Researcher: The target is a peptidase metallopeptidase domain-containing protein from Hyphomicrobiales, with this sequence: MLLALSLSWSANAQPALPSGVSEMELFGTVIRGSKWDIKEIPVCWENLKAKDGAYADLVRKSVAETWETAAQGGVRFAKTWPACTGGAPGIHVRIADEGAHTDVVGKYLDGKPSGMTLNFSFNHWSKGCQDKREFCIRAVAVHEFGHALGFTHEQNRDDAPEQCRNEKASGSLGDYKVTKYDPDSIMNYCNSAWNGNGQLSPLDIAAVRTFYPS

The starting design is a 93-residue minibinder: EKLTRREVVFIAMLELIEKLRKAGNKRAAKVIKEVLIEIVVNGTPDPEGASAEELAEIIEKVFIKKFKGKNSDVFNEEVKAELKRLLEKYKNL

How does it sit on the target?

Modeller: All the structures and outcomes here are computed predictions, judged at the interface, and none is measured. On the binder's first helix, E7 forms a salt bridge with target R32, F10 lies against the target helix bearing A206 and F211, and I11 and E15 meet target M24. The second helix sets I37 and V40 against the same target helix as F10. Near the binder's C-terminus, K89, Y90 and L93 gather around target E25.

Researcher: With that as the parent sequence, what does F10L+I37L do?

Modeller: Binder F10 covers target A206, A207, T210 and F211, while I37 rests on target P202 and L203. The mutant scores far below the parent sequence, and the calculation cannot place it reliably. Leucine keeps both sites hydrophobic, so the likely problem is shape, through loss of the broad ring, altered branching at 37, or both.

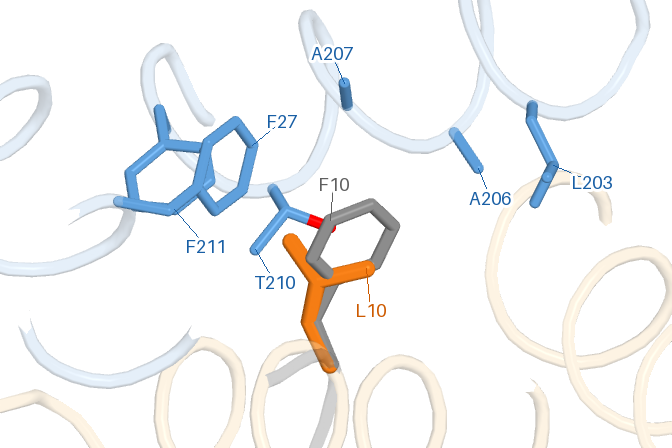
F10L is overlaid on the parent's pose near target F27, L203, A206, A207, T210 and F211, with the old side chain gray, the new one orange and target residues blue. Here and below, any dashes link polar atoms that lie close in one sampled model; a bond that most other predictions lack is treated as absent in the text.

Researcher: What about E15D+I37T?

Modeller: Binder E15 leans on target M24, and I37 on target P202 and L203. This pair ranks far worse, with no dependable binding arrangement. Aspartate shortens the reach at 15, and threonine brings a hydroxyl to a nonpolar patch. Either could be responsible.

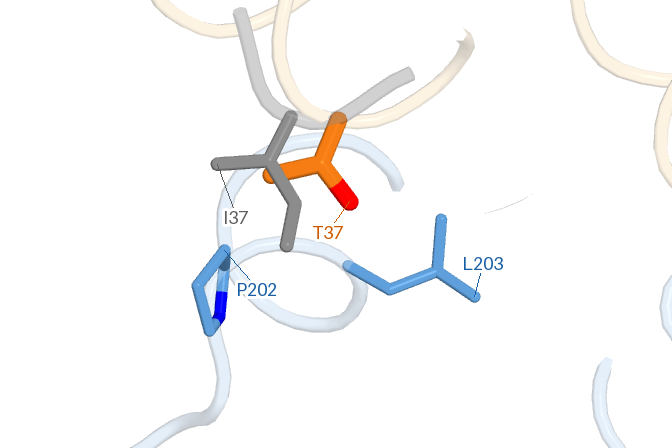
I37T is shown beside target P202 and L203.

Researcher: And E18L+V40Y?

Modeller: Binder E18 touches target Y181 and lies near the like-charged target D159, while V40 contacts target A206. The mutant is inferior by the score, and its placement is uncertain. Leucine should remove a charge repulsion, but tyrosine may be too bulky opposite target A206. Their separate effects are unknown.

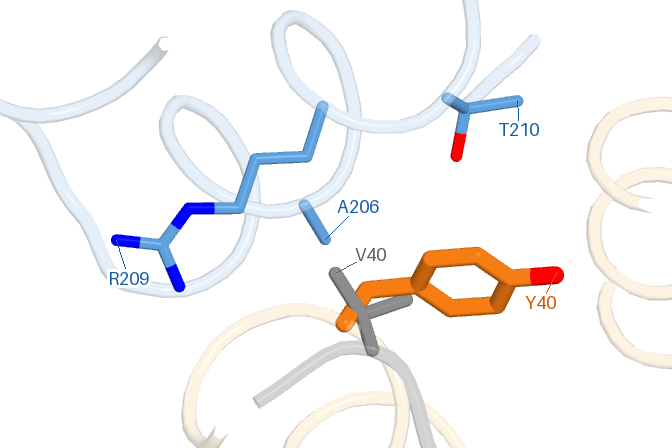
V40Y appears with target A206, R209 and T210.

Researcher: How does V40R fare alone?

Modeller: It replaces the compact valine on target A206 with a long, positive side chain. The calculation strongly disfavors it and yields no trustworthy complex. Arginine probably lacks room against this helix, and nearby target R209 could repel it.

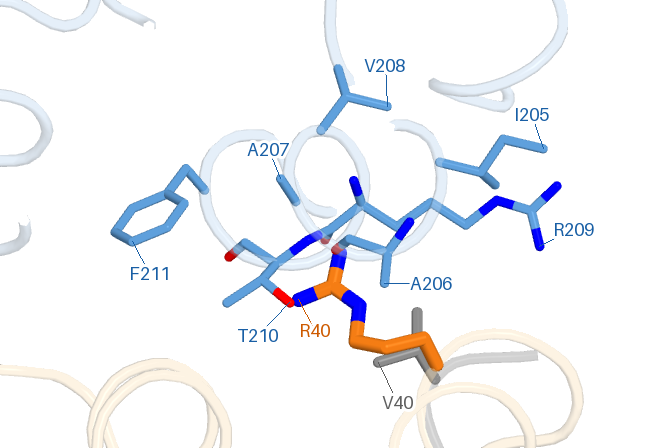
V40R is superimposed on the parent's pose alongside target I205 through F211.

Researcher: What happens with E15W?

Modeller: The glutamate lying against target M24 becomes a large aromatic residue. This is predicted to destabilize the complex greatly, and no clear docking emerges. A rigid indole may not fit where a flexible, charged side chain can turn toward water.

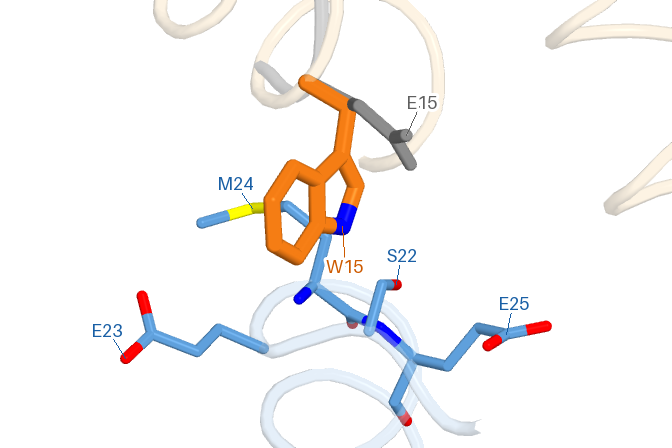
E15W is laid onto the parent's pose beside target S22, E23, M24 and E25.

Researcher: And V40A?

Modeller: This trims the valine facing target A206 to a methyl group. The mutant scores above the starting design and becomes the parent sequence. A40 still touches target A206, and binder F10 now also reaches target L203, although binder K2 loses its backbone hydrogen bond to target R32. A smaller side chain plausibly lets the helices settle closer, which also fits the results with tyrosine and arginine.

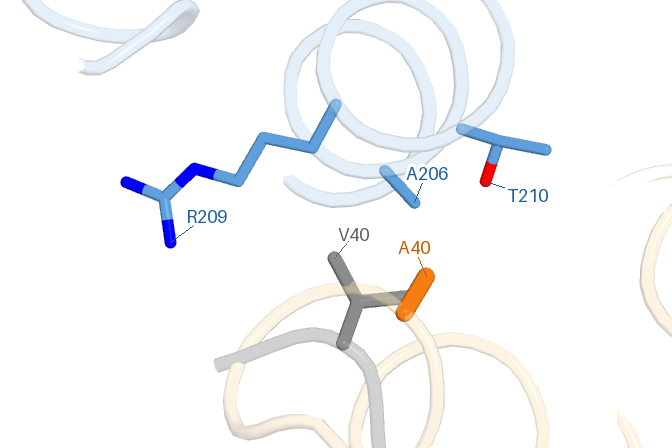
V40A is drawn with target A206, R209 and T210.

Researcher: With A40 in place, what does I11Y+V41A do?

Modeller: In this parent, binder I11 nestles against target F27 and F211, while V41 only grazes target R209. The mutant ranks much worse and has no reliable placement. Tyrosine may crowd the aromatic patch or bury its hydroxyl without a partner, though a cost from shrinking V41 cannot be excluded.

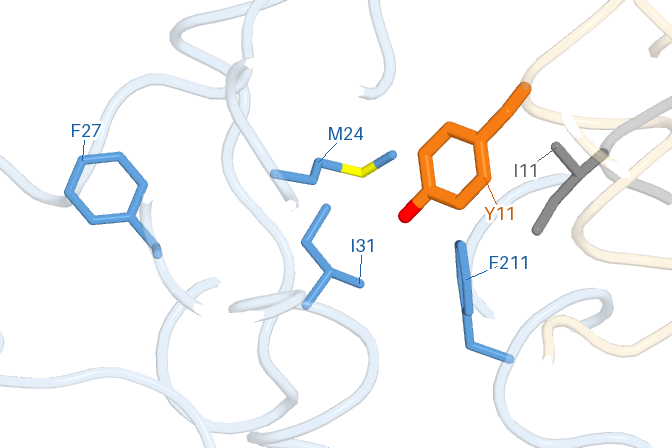
I11Y is shown among target M24, F27, I31 and F211.

Researcher: What about the charge reversal K22E?

Modeller: Binder K22 makes only glancing contact with target D158. The mutant scores about level with the parent sequence and is not kept. E22 just brushes target K180, which suggests the position is too peripheral for its charge to matter much.

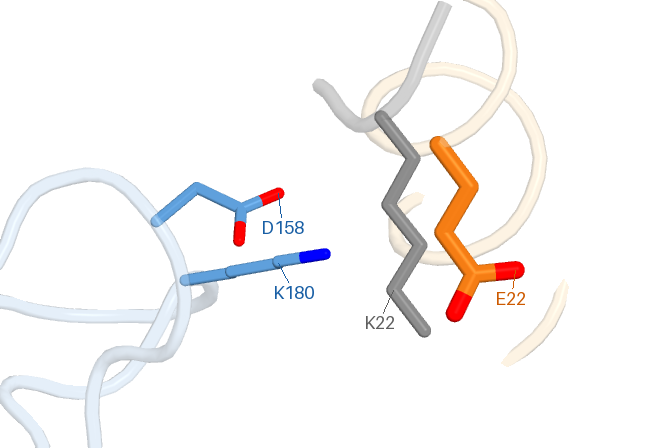
K22E appears near target D158 and K180.

Researcher: And E7K+E15D?

Modeller: Binder E7 now forms salt bridges with target R32 and K35 and touches target F211, whereas E15 has no consistent partner in this parent. The pair is heavily disfavored by the calculation, leaving the binding geometry unresolved. Lysine facing two positive residues is the likelier cause, but this mutant does not isolate it.

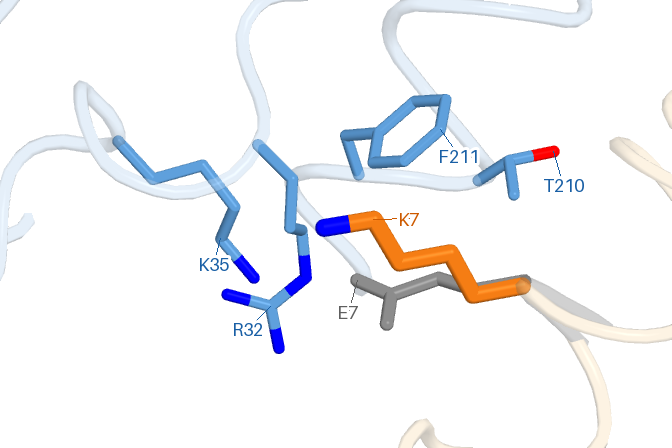
E7K is overlaid on the parent's pose with target R32, K35, T210 and F211.

Researcher: What does E7D do on its own?

Modeller: It keeps the negative charge that pairs with target R32 and K35, on a side chain one methylene shorter. It scores far below the parent sequence, with no convincing complex. Charge alone appears insufficient. Glutamate's length may be needed to reach those partners and lie along target F211.

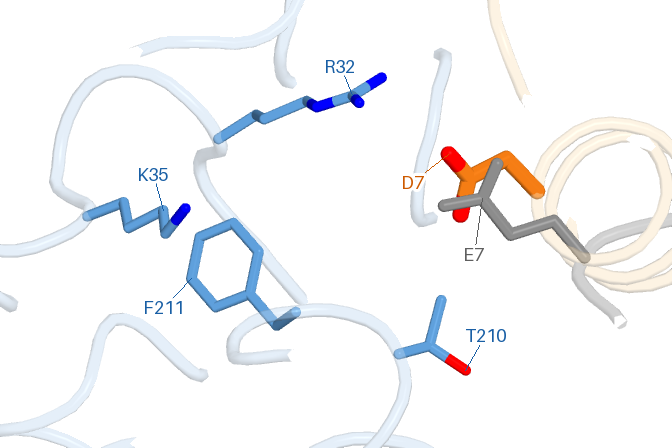
E7D is drawn beside target R32, K35, T210 and F211.

Researcher: How about A40K+V79L?

Modeller: Binder A40 sits on target A206, and V79, in the binder's fourth helix, has no regular contact with the target. The mutant is far inferior by the score and cannot be positioned with confidence. Crowding by lysine would match the other large residues at 40, although V79L might also disturb the binder's own packing.

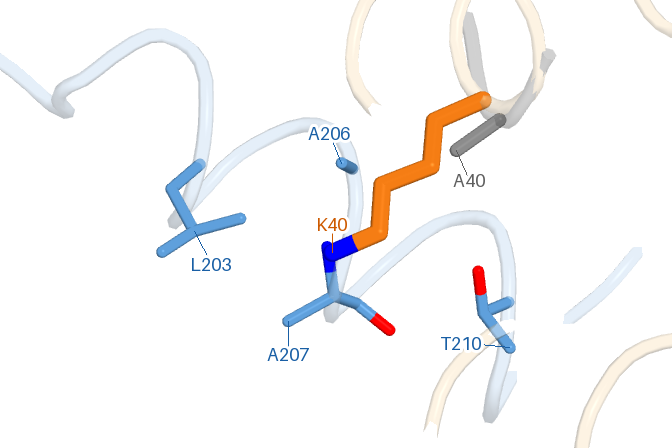
A40K is superimposed on the parent's pose near target L203, A206, A207 and T210.

Researcher: And I37L by itself?

Modeller: The isoleucine on target P202 and L203 becomes its isomer, and the mutant ranks far worse. L37 touches the same residues, but the binder shifts, and its Y90 and L93 lose contact with target F27. The branching at 37 seems to help set the angle of the whole binder. That may also contribute to the earlier paired results at this position.

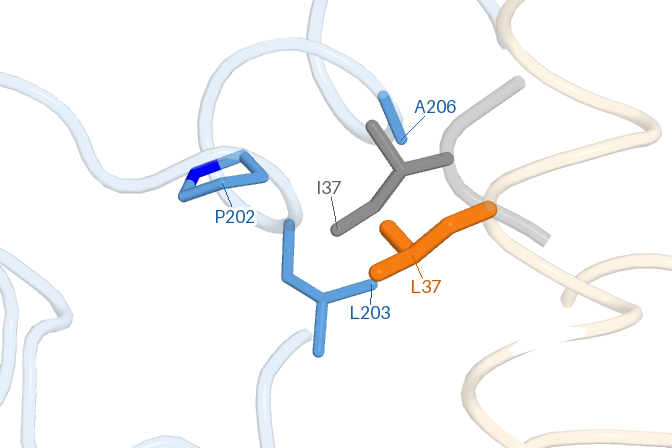
I37L is shown against target P202, L203 and A206.

Researcher: What does E1D change?

Modeller: Binder E1, in the N-terminal loop, lies against target R32 and forms a salt bridge with it. The score is essentially unchanged, so the parent sequence stays. D1 keeps the bridge without the packing, and binder K2 regains its backbone hydrogen bond to target R32. A flexible terminus can probably absorb a shortening that helical position 7 cannot.

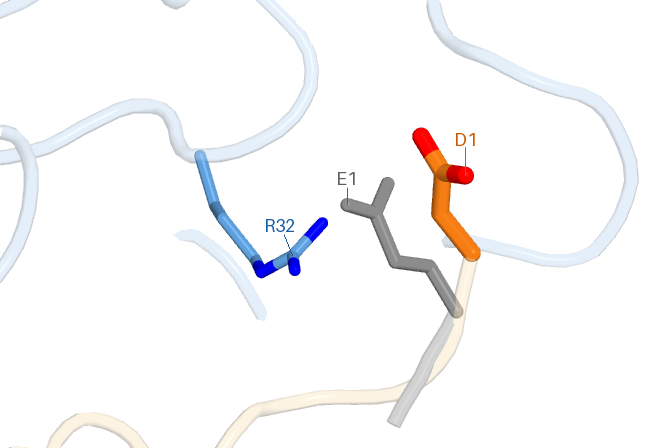
E1D appears next to target R32.

Researcher: And L3F+S72P?

Modeller: Both are binder loop positions. L3 touches target F27 and R32, while S72 has no persistent target contact. The calculation strongly favors this mutant, and it becomes the parent sequence. F3 lies on target G28 and R32, and P72 still lacks a steady partner.

The binder also shifts. Its E1 gains a backbone hydrogen bond to target R32, I11 trades target F27 for G28, and L14 meets target M24. Binder E7 loses its salt bridge to target R32, and Y90 leaves target F27. The phenyl ring may fill the space over glycine, which has no side chain, while proline may stiffen its loop. Neither replacement appears alone, so neither can take the credit.

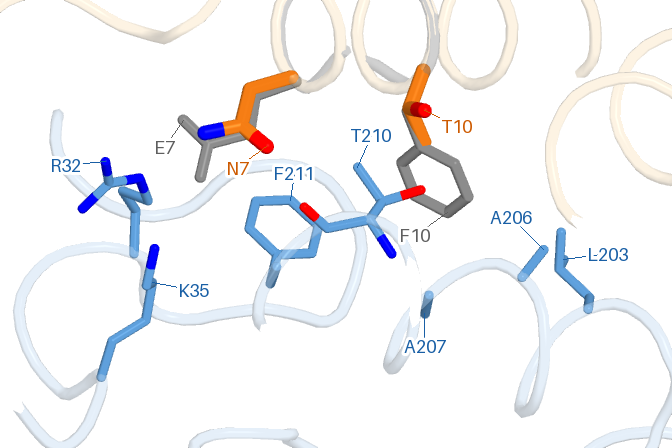
E7N+F10T is laid onto the parent's pose with target R32, K35, L203, A206, A207, T210 and F211.

Researcher: One step before that mutant comes E7N+F10T, made on the V40A parent sequence. How does it compare with that parent?

Modeller: There, binder E7 bridges to target R32 and K35, and F10 spans target L203, A206, A207, T210 and F211. The pair is predicted to destabilize the complex severely, gives no settled arrangement and is not carried forward. Asparagine removes the charge and threonine much of the nonpolar surface, so both could contribute. The V40A parent therefore goes unchanged into L3F+S72P.

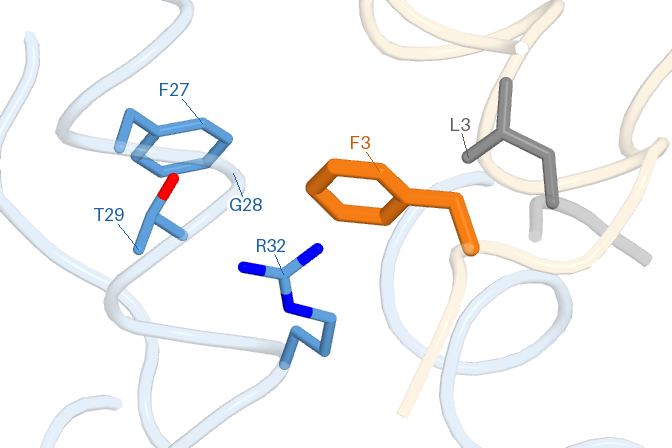
L3F is shown with target F27, G28, T29 and R32.

Researcher: Which design is best overall?

Modeller: L3F+V40A+S72P ranks far better than the start and has a confidently predicted interface. Its sequence is: EKFTRREVVFIAMLELIEKLRKAGNKRAAKVIKEVLIEIAVNGTPDPEGASAEELAEIIEKVFIKKFKGKNPDVFNEEVKAELKRLLEKYKNL

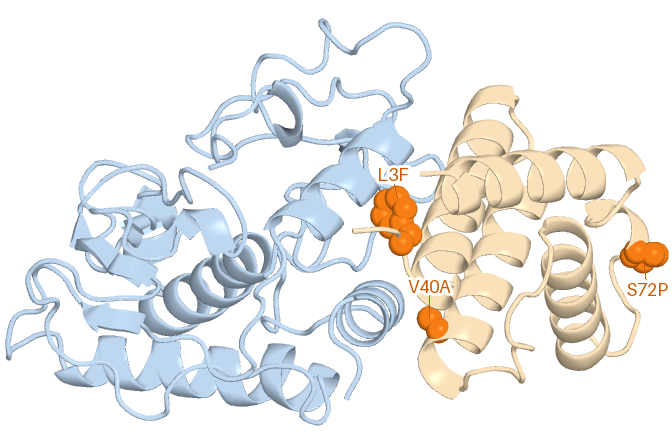
The whole final complex shows the target in pale blue and the binder in pale orange, with the side chains from L3F+V40A+S72P as orange spheres.

Researcher: So what does this target want from a binder?

Modeller: The predictions favor a closely fitted nonpolar face against the target helix from P202 to F211. On the binder, that means phenylalanine at 10, isoleucine at 37 and a side chain as small as alanine at 40. Binder I11 and L14 extend that face toward target M24, and F3, favored together with P72, covers target G28 and R32.

Around this core, the favored design keeps a full-length glutamate at binder 7, paired with target K35. Binder E15 hydrogen-bonds to target S22, R21 pairs with target D158, and K89 with target E25. Binder positions 1 and 22 tolerate the replacements tried.

The predictions argue against bulk at binder 40, tryptophan at 15, and a shorter or non-acidic residue at 7. They also argue against assuming that a conservative replacement is harmless, since E7D and I37L each carry a large computed cost.